Researcher: The target is a bacterial YCII-related domain-containing protein, or possibly one domain of it: MATEQEIREVKHRHSSRLLNQPGVSGVGIERDEQGNYVLAVHLADPDARKQLPDEIEGHPVKYIHTGPYRKLPADDQA

The starting binder is an antibody Fv: VH: QVQLQQSGPDVVRPGVSVKISCKGSGYTFTKYYMHWVKQSHAKSLEWIGVIIPENGETKYNQKFKGKAAITVDKSSSTAYLELARLTSEDSAIYYCASSRSGTYLRYWGQGTSVTVSS VL: DIVLTQSPATLSVTPGDSVSLSCRASQTIRNFLHWYQQKSHESPRLLIKYAYVLVSGIPSRFSGSGSGTDFTLSINSVETEDFGMYFCQQFFSHSATFGAGTKLELK

Co-folded model of the target and the binder:
Amino acid sequence: MATEQEIREVKHRHSSRLLNQPGVSGVGIERDEQGNYVLAVHLADPDARKQLPDEIEGHPVKYIHTGPYRKLPADDQA
Amino acid sequence: QVQLQQSGPDVVRPGVSVKISCKGSGYTFTKYYMHWVKQSHAKSLEWIGVIIPENGETKYNQKFKGKAAITVDKSSSTAYLELARLTSEDSAIYYCASSRSGTYLRYWGQGTSVTVSS
Amino acid sequence: DIVLTQSPATLSVTPGDSVSLSCRASQTIRNFLHWYQQKSHESPRLLIKYAYVLVSGIPSRFSGSGSGTDFTLSINSVETEDFGMYFCQQFFSHSATFGAGTKLELK
């Protein structure tokens, strides 16, 4: 289980790279179904998921489909 | 093969409303965004709005609020654009466009010409 | 609204020429810029998505580049079927907008 601070550091290292990928609209931190902190990547294009990894630095990534008309988390927005 | 078949041309007088249809086939209708786009005589393209067919949620270009209404009938895989209180400025070709992405317009209908004649 | 300015308005070329079409955004749209071709009496056709991703079925002589505010569509060795209008489009935040288009025509 990763700490919130560990996930924040992973986010800082990867946010710019992720936001430059086709179809990525946002990068943030959320909780999974078990309440663990996870890196969350918002997608404007569901096909963008195919070119993105299941994990970053060994941490699972949560992918969320967010259309252009839906509000994004306040962290790193498109 | 994805196909979007639009209703035929309309010639109408000012002040009336028209309703354009767009029937989708070759894909799961409820899994794709449906957009509408106006192309005026100057060949400029204007995005009118988008609908999520599964739940009916819409977003409109502010310019077209009060003018355009986008709806769907899921059972017939058909989207509709209704234009109210037509004026000569509404004369244009209207396109539907379907895409899995809400950001670009992958598949286009053939266009429907609307002519408002006094 | 985000304004997209396309230049030139008209580009007259001979088949075999290589050309570049410009699209500039009034504010950053990162890579949320898409390119369309519209031939006479046809619907628009998506060529490039997210500034540089070639759409399946589009010939490899088409390519896109740029990010932020400055974007380019390039056609390497224009063919006769390439003449027509080219539009850029964004949908970064509020509403989608299109550029006014560049007409690619035979010299």
């Amino acid at each position: 289980m990763a700490t919130e601070q560990e996930i924040r550091e992973v986010k800082h290292r990867h946010s710019s790279r992720l936001l430059n990928q086709p179809g990525v609209s946002g990068v943030g931190i959320e909780r999974d179904e078990q309440g663990n902190y996870v890196l969350a990547v918002h997608l404007a294009d569901p096909d963008a998921r195919k070119q993105l990894p299941d994990e970053i630095e060994g941490h699972p990534v949560k992918y969320i489909h967010t259309g252009p008309y839906r509000k994004l988390p306040a962290d790193d927005q498109a | 093969q994805v196909q979007l078949q639009q209703s035929g041309p309309d010639v109408v007088r000012p002040g009336v409303s028209v309703k354009i249809s767009c029937k989708g086939s070759g894909y799961t209708f409820t899994k794709y965004y449906m957009h509408w786009v106006k192309q005026s005589h100057a060949k400029s393209l204007e995005w009118i709005g988008v609908i999520i067919p599964e739940n009916g949620e819409t977003k409109y270009n502010q310019k077209f609020k009060g003018k355009a209404a986008i709806t769907v009938d899921k059972s017939s895989s058909t989207a509709y654009l209704e234009l109210a209180r037509l004026t000569s400025e509404d004369s244009a070709i209207y396109y539907c466009a379907s895409s899995r992405s809400g950001t670009y317009l992958r598949y286009w209908g053939q266009g429907t010409s609307v002519t408002v004649s006094s | 609204d985000i304004v997209l300015t396309q230049s030139p308005a008209t580009l007259s070329v001979t088949p075999g020429d290589s050309v570049s079409l410009s699209c500039r955004a009034s504010q950053t749209i990162r890579n949320f810029l898409h390119w369309y071709q519209q031939k006479s009496h046809e619907s628009p056709r998506l060529l490039i998505k997210y500034a540089y991703v070639l759409v399946s079925g589009i010939p490899s002589r088409f390519s896109g580049s740029g990010s932020g505010t400055d974007f380019t569509l390039s056609i390497n060795s224009v063919e006769t079927e390439d003449f027509g209008m080219y539009f850029c489009q964004q949908f970064f935040s509020h509403s989608a907008t299109f550029g006014a288009g560049t007409k690619l025509e035979l010299k």

Where does it sit?

Modeller: The light chain covers the target from Leu19 at a helix end, through the Pro22 loop, to Ser25. Heavy CDR-H3 lies by target Asp45, Pro46 and Asp47, while CDR-H1 and CDR-H2 surround target Tyr69. Numbering is sequential along each chain; binder residues are marked heavy or light, and the rest are the target's. Structures and outcomes alike are computed, so each verdict comes from prediction rather than assay.

Researcher: Take heavy Tyr104Asp with light Tyr50Thr. The heavy tyrosine hydrogen-bonds to Asp45, and the light one rests on Pro22, Gly23 and Asp45. Is this design a stronger binder?

Modeller: No, it is predicted to be weaker, so the start remains the incumbent, our best so far. No reliable pose emerges. Plausibly, the new aspartate repels Asp45 and threonine covers too little of the loop.

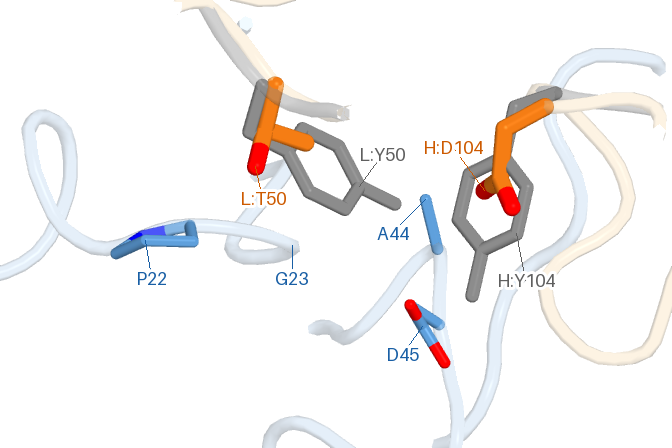
Light Tyr50Thr and heavy Tyr104Asp overlaid on the earlier pose near Pro22, Gly23 and Asp45, with old side chains gray, new ones orange and target residues blue. Dashes in these pictures mark polar contacts in a single prediction; the text counts only contacts that most of the models share.

Researcher: Heavy Thr103 lies against Pro68, and light Asn31 hydrogen-bonds to the Asn20 backbone. What do heavy Thr103Asp and light Asn31His do to affinity?

Modeller: They raise predicted affinity greatly, making this the incumbent. Light His31 packs against Asn20 and Pro22 and hydrogen-bonds to the Gln21 and Gly23 backbone, while heavy Asp103 only grazes Ala44 and Pro68. A ring with polar nitrogens seems suited to this loop, though neither replacement is tested alone.

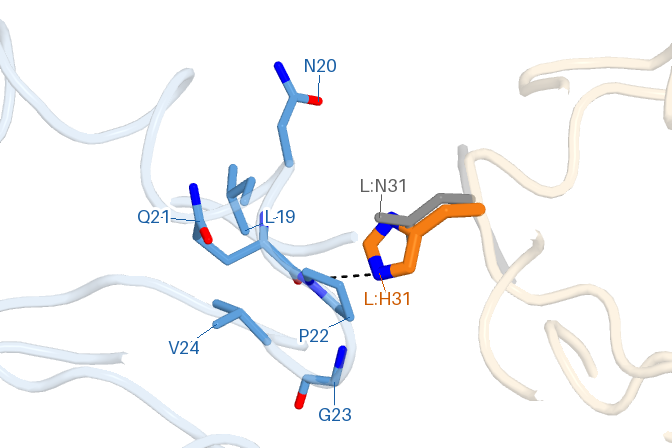
Light Asn31His beside target residues Leu19 through Val24.

Researcher: Framework residue light Lys49 forms salt bridges with Asp45 and Asp47; light Ser93 has no steady contact. Do light Lys49Leu and Ser93Thr weaken binding?

Modeller: Yes, it is predicted to be far weaker, with no dependable pose. Leucine cannot pair with the two carboxylates, which is the likeliest cost.

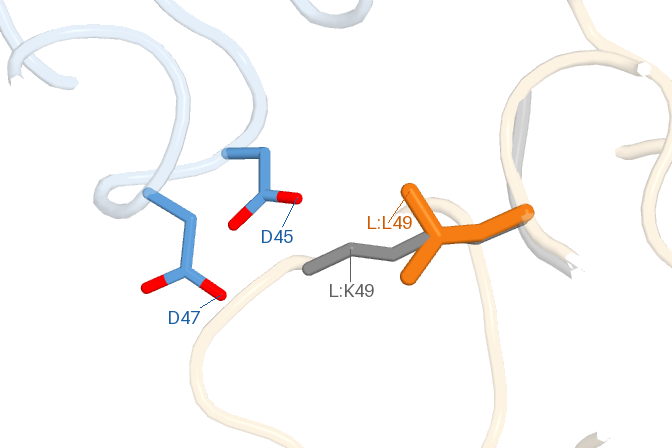
Light Lys49Leu overlaid on the earlier pose, with Asp45 and Asp47.

Researcher: Heavy Tyr104 still bonds to Asp45, and light Phe91 brushes Pro68. Do heavy Tyr104Ile and light Phe91Arg improve or spoil binding?

Modeller: They spoil predicted binding badly and leave the pose uncertain. Isoleucine, like aspartate earlier, lacks the hydroxyl that can donate a hydrogen bond to Asp45. The arginine may also fit poorly.

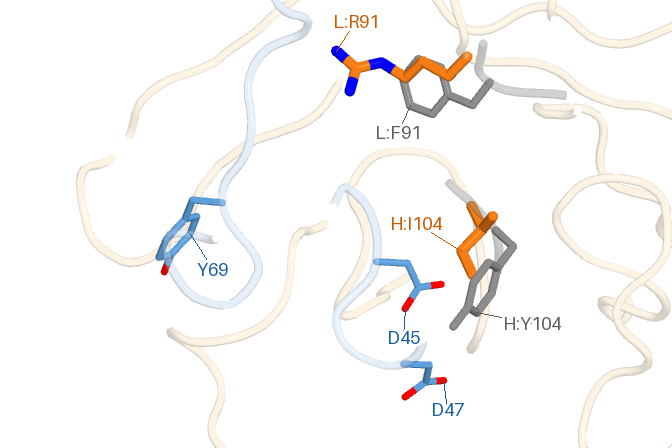
Light Phe91Arg and heavy Tyr104Ile, with Asp45, Asp47 and Tyr69.

Researcher: Consider heavy Lys59Asn with light Tyr52Arg and His94Glu. The lysine touches Tyr69, the tyrosine touches Pro22, and the histidine has no regular partner. Is this stronger?

Modeller: Yes, stronger in the prediction, and it becomes the incumbent. Light Arg52 keeps Pro22 and adds a hydrogen bond to the Asn20 backbone. Heavy Asn59 stays on Tyr69, and light Glu94 has no steady contact. Light Arg30 also gains a bond to the Ser25 backbone, while contacts with Ala78 disappear. The extra backbone bonds may explain the gain.

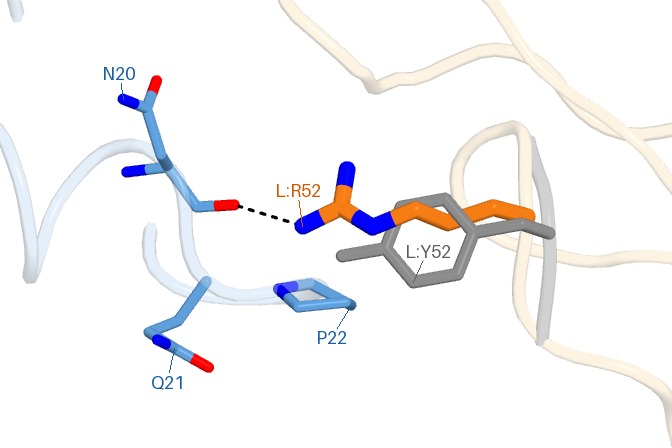
Light Tyr52Arg with Asn20, Gln21 and Pro22.

Researcher: In CDR-H2, heavy Ile52 now skims Tyr69, and heavy Gly56 makes no lasting contact. What do heavy Ile52Phe and Gly56Asp do to affinity?

Modeller: They raise modelled affinity, and both carry forward. Neither new residue touches the target consistently, so the contacts do not explain this.

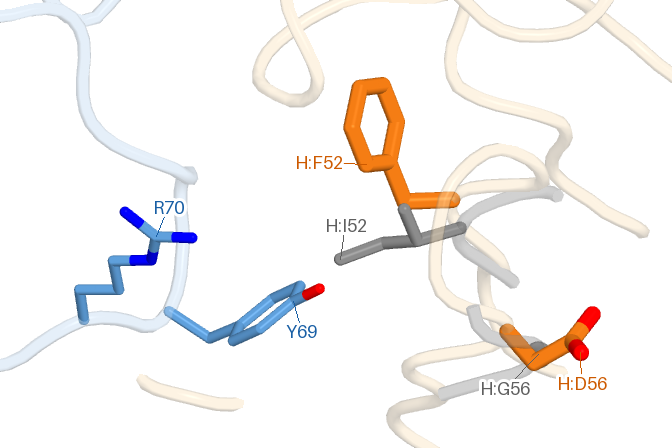
Heavy Ile52Phe and Gly56Asp near Tyr69 and Arg70.

Researcher: Heavy Val50 packs against Tyr69, heavy Ser101 bonds to the Ala44 backbone, and light Arg30 bonds to the backbone of Leu19, Val24 and Ser25. Is a design with heavy Val50Tyr, heavy Ser101Arg and light Arg30Leu weaker?

Modeller: Yes, much weaker by prediction, and it has no settled pose. Leucine's side chain cannot supply arginine's hydrogen bonds, and the two larger heavy-chain residues could crowd the interface.

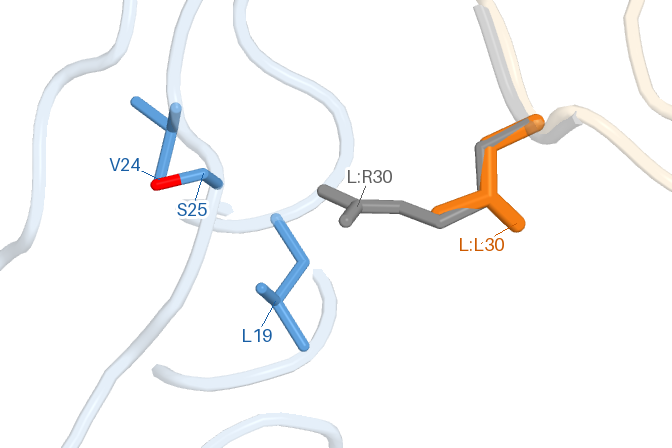
Light Arg30Leu overlaid on the earlier pose, with Leu19, Val24 and Ser25.

Researcher: Heavy Asn59 touches Tyr69, heavy Gly102 grazes Ala44 and Pro68, and light His31 bonds to the Gln21 and Gly23 backbone. Do heavy Asn59Pro, heavy Gly102Arg and light His31Phe help or harm?

Modeller: They harm predicted binding. Light Phe31 packs along Asn20 to Pro22 but loses histidine's hydrogen bonds. Heavy Pro59 touches Pro68 and Tyr69, and heavy Arg102 bonds to the Pro68 backbone but sits near the like-charged Arg70. Lost bonds and repulsion may outweigh the added packing.

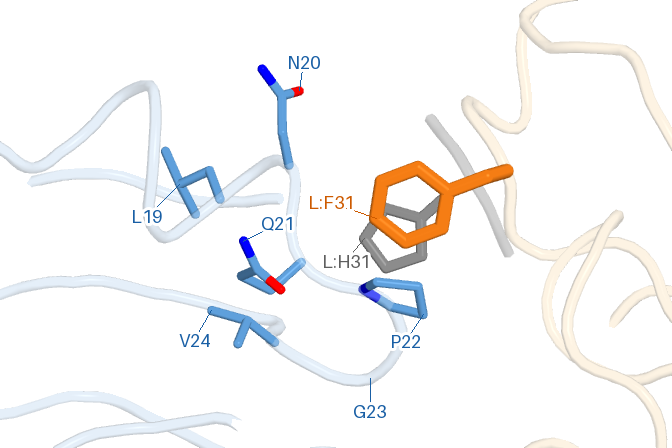
Light His31Phe beside Leu19 through Val24.

Researcher: Next are heavy Arg100Phe, heavy Gly102Asp and light Arg52Ser. The heavy arginine leans on Pro46, the glycine is near Ala44 and Pro68, and the light arginine holds Asn20 and Pro22. Is this a stronger binder?

Modeller: No, it is expected to be far weaker, and its placement is unclear. Serine is probably too short to reach Asn20, and the other two replacements make CDR-H3 less positive near the target's aspartates.

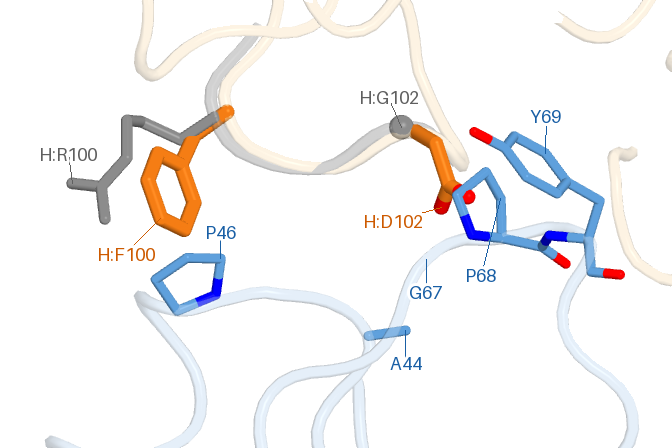
Heavy Arg100Phe and Gly102Asp overlaid on the earlier pose, with Ala44, Pro46, Pro68 and Tyr69.

Researcher: Heavy Arg106 has no steady contact, and light Ser93 now just reaches Pro68. How do heavy Arg106Gln and light Ser93Thr affect affinity?

Modeller: They lower computed affinity. Neither new residue holds a contact, so the cause is unclear. Light Ser93Thr appears in two weaker designs, but never alone.

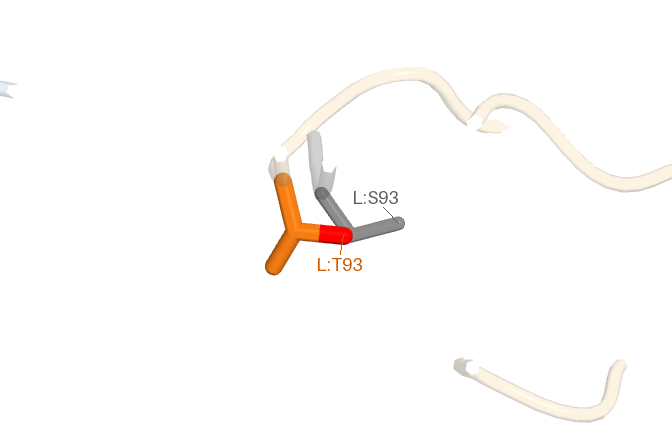
Light Ser93Thr, with no target residue close enough to draw.

Researcher: Heavy Asn59 rests on Tyr69, heavy Ser101 meets Ala44 and Asp45, and light Val55 has no stable contact. Do heavy Asn59Ala, heavy Ser101Gly and light Val55Leu weaken binding?

Modeller: No, the prediction is stronger, and this is the new incumbent. Heavy Ala59 keeps Tyr69, heavy Gly101 only brushes Ala44 to Pro46, and light Leu55 finds no steady partner. Elsewhere, heavy Tyr33 gains a hydrogen bond to His65, heavy Phe52 gains a backbone hydrogen bond with Tyr69, and light Phe32 packs against Ala44. Smaller side chains may let the neighbours settle closer.

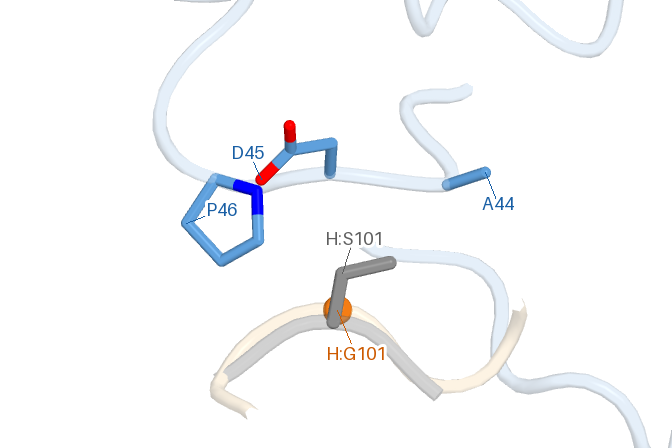
Heavy Ser101Gly with Ala44, Asp45 and Pro46.

Researcher: Heavy Glu57 packs against Tyr69 and makes a backbone hydrogen bond with it. Heavy Gly102 still skims Ala44 and Pro68, and light Arg52 holds Asn20 and Pro22. Do heavy Glu57Ile, heavy Gly102Ile and light Arg52Asn improve or spoil binding?

Modeller: They spoil it severely in the prediction, with no trustworthy pose. A branched residue may strain CDR-H3 where glycine fits, and asparagine, like serine, lacks arginine's reach.

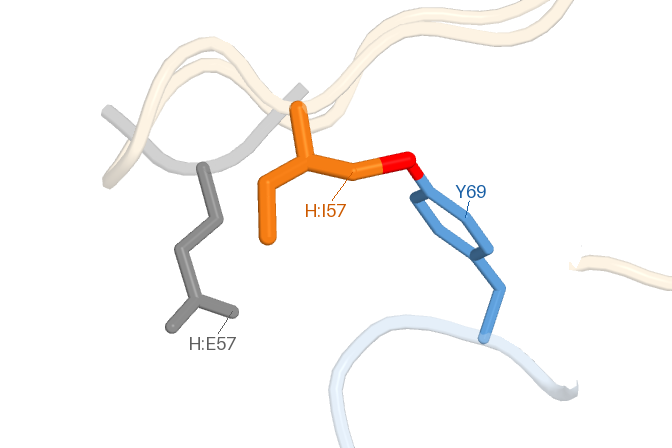
Heavy Glu57Ile with Tyr69.

Researcher: From those same heavy-chain contacts, take heavy Glu57Lys and Gly102Asn, plus light Glu94Gln, whose glutamate now lies against Lys71. Is that stronger?

Modeller: No, it is predicted to be weaker. Heavy Asn102 adds hydrogen bonds to the Ala44 and Thr66 backbone, but heavy Lys57 hardly reaches Tyr69, light Gln94 leaves Lys71, and heavy Tyr33 loses His65 and Tyr69. Removing two negative charges may be unfavorable near Arg70 and Lys71.

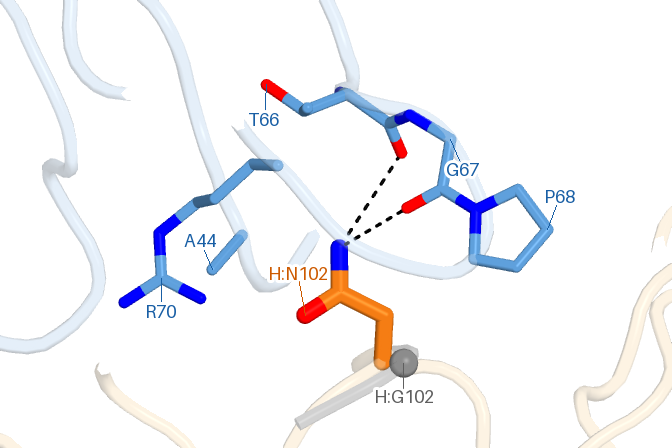
Heavy Gly102Asn with Ala44, Thr66, Pro68 and Arg70.

Researcher: Heavy Asp103 grazes Ala44, and light Tyr50 covers Pro22, Gly23 and Asp45. What do heavy Asp103Asn and light Tyr50Leu do to affinity?

Modeller: They lower predicted affinity sharply. Light Leu50 touches the same residues, and heavy Asn103 bonds to the Ala44 backbone. Yet heavy Tyr33 and Val50 both lose Tyr69, and the His65 bond goes. Local changes may therefore unseat a distant part of the interface.

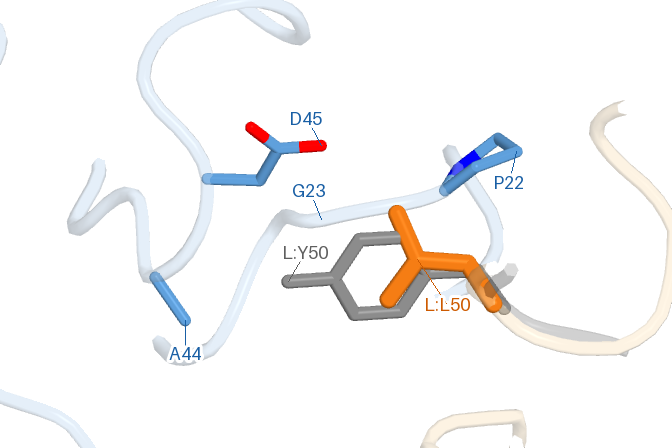
Light Tyr50Leu with Pro22, Gly23, Ala44 and Asp45.

Researcher: Do heavy Gly102Val, beside Ala44 and Pro68, and light Tyr50Lys, replacing the ring over Pro22, Gly23 and Asp45, make a weaker binder?

Modeller: Yes, far weaker as modelled, with no convincing pose. Lysine could in principle pair with Asp45, but it offers no flat face for the loop, and valine may crowd the glycine's space.

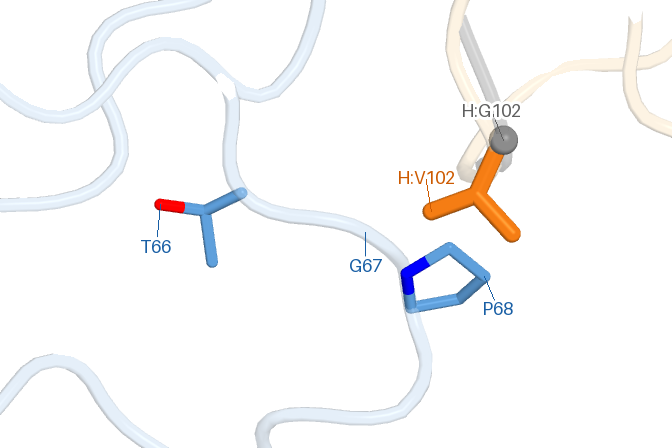
Heavy Gly102Val overlaid on the earlier pose, with Thr66, Gly67 and Pro68.

Researcher: Heavy Arg100 packs against Pro46, and light Lys49 bridges Asp45 and Asp47. Do heavy Arg100Tyr and light Lys49Arg help or harm?

Modeller: They do great harm to predicted binding. Heavy Tyr100 keeps Pro46, but light Arg49 pairs with Asp45 only. The pose shifts, and heavy Tyr33 and Val50 lose Tyr69. Lysine's geometry may matter as well as its charge, though the lost heavy-chain charge could also contribute.

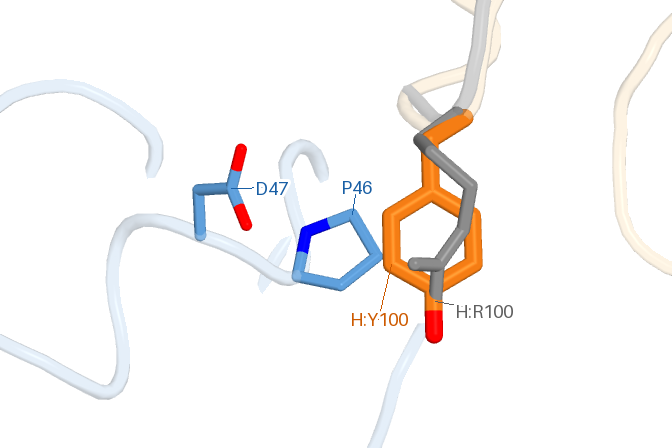
Heavy Arg100Tyr with Pro46 and Asp47.

Researcher: Heavy Phe52 now lies on Tyr69, while light Tyr50 and Val53 both touch Pro22. Is a design with heavy Phe52Asn, light Tyr50Gly and light Val53Lys stronger?

Modeller: No, the prediction is much weaker and the pose unresolved. The replacements probably strip nonpolar packing from Pro22 and Tyr69 at once.

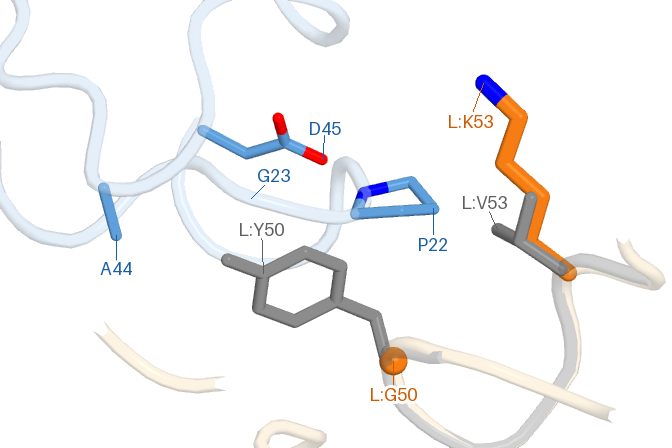
Light Tyr50Gly and Val53Lys overlaid on the earlier pose, with Pro22, Gly23 and Asp45.

Researcher: Heavy Gly102 lightly touches Ala44 and Pro68, and light Phe91 packs against Pro68. What do heavy Gly102Phe and light Phe91Leu do to affinity?

Modeller: They cut expected affinity steeply. Heavy Phe102 contacts Ala44 and Thr66 to Pro68, but light Leu91 loses Pro68. Heavy Tyr33 and Val50 leave Tyr69, as does the heavy Phe52 backbone bond. The added ring may wedge the surfaces apart.

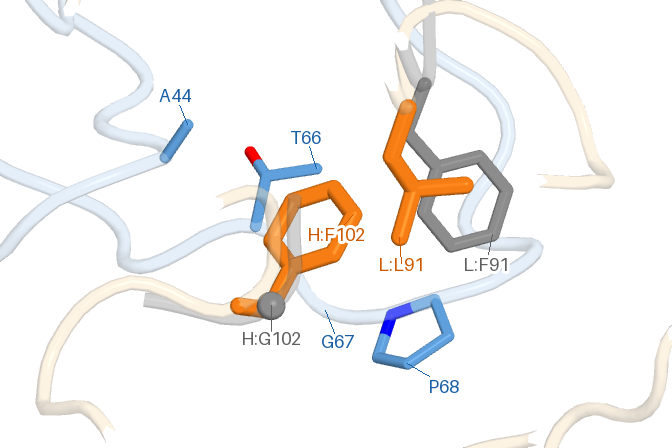
Heavy Gly102Phe and light Phe91Leu with Ala44, Thr66, Gly67 and Pro68.

Researcher: Which design is best overall?

Modeller: The incumbent that introduces heavy Ser101Gly, with a confidently modelled interface and far stronger predicted binding than the start. It carries heavy Ile52Phe, Gly56Asp, Lys59Ala, Ser101Gly and Thr103Asp, and light Asn31His, Tyr52Arg, Val55Leu and His94Glu.

Its sequence is: VH: QVQLQQSGPDVVRPGVSVKISCKGSGYTFTKYYMHWVKQSHAKSLEWIGVIFPENDETAYNQKFKGKAAITVDKSSSTAYLELARLTSEDSAIYYCASSRGGDYLRYWGQGTSVTVSS VL: DIVLTQSPATLSVTPGDSVSLSCRASQTIRHFLHWYQQKSHESPRLLIKYARVLLSGIPSRFSGSGSGTDFTLSINSVETEDFGMYFCQQFFSESATFGAGTKLELK

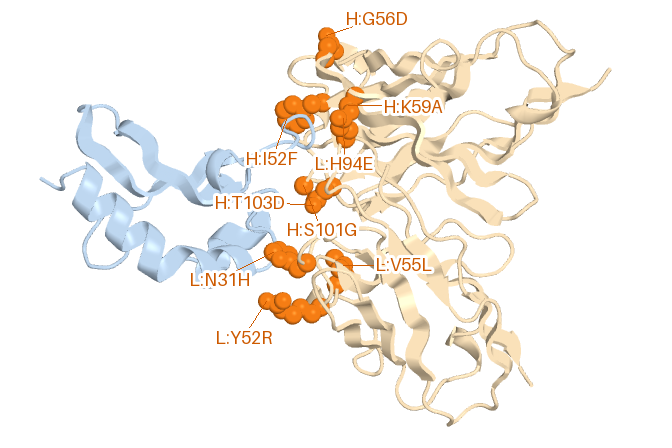
The final complex, target pale blue and binder pale orange, with side chains that differ from the start as orange spheres.

Researcher: What does this target want from a binder?

Modeller: The predictions favor hydrogen-bond donors for the backbone from Leu19 to Ser25, supplied by light Arg30, His31 and Arg52, with light Phe32, Tyr50 and Val53 packing alongside. At Asp45 and Asp47, they favor light Lys49's charge and heavy Tyr104's hydroxyl, with heavy Arg100 on Pro46. Tyr69 is held by heavy Tyr33, Val50, Phe52, Glu57 and Ala59, and Pro68 by light Phe91.

Because replacements come in groups, individual preferences remain inferences. With that caution, the predictions favor glycine at heavy 101 and 102, and argue against removing the tyrosines at light 50 and heavy 104, losing positive charge near the aspartates, or adding contacts at the expense of the hold on Tyr69.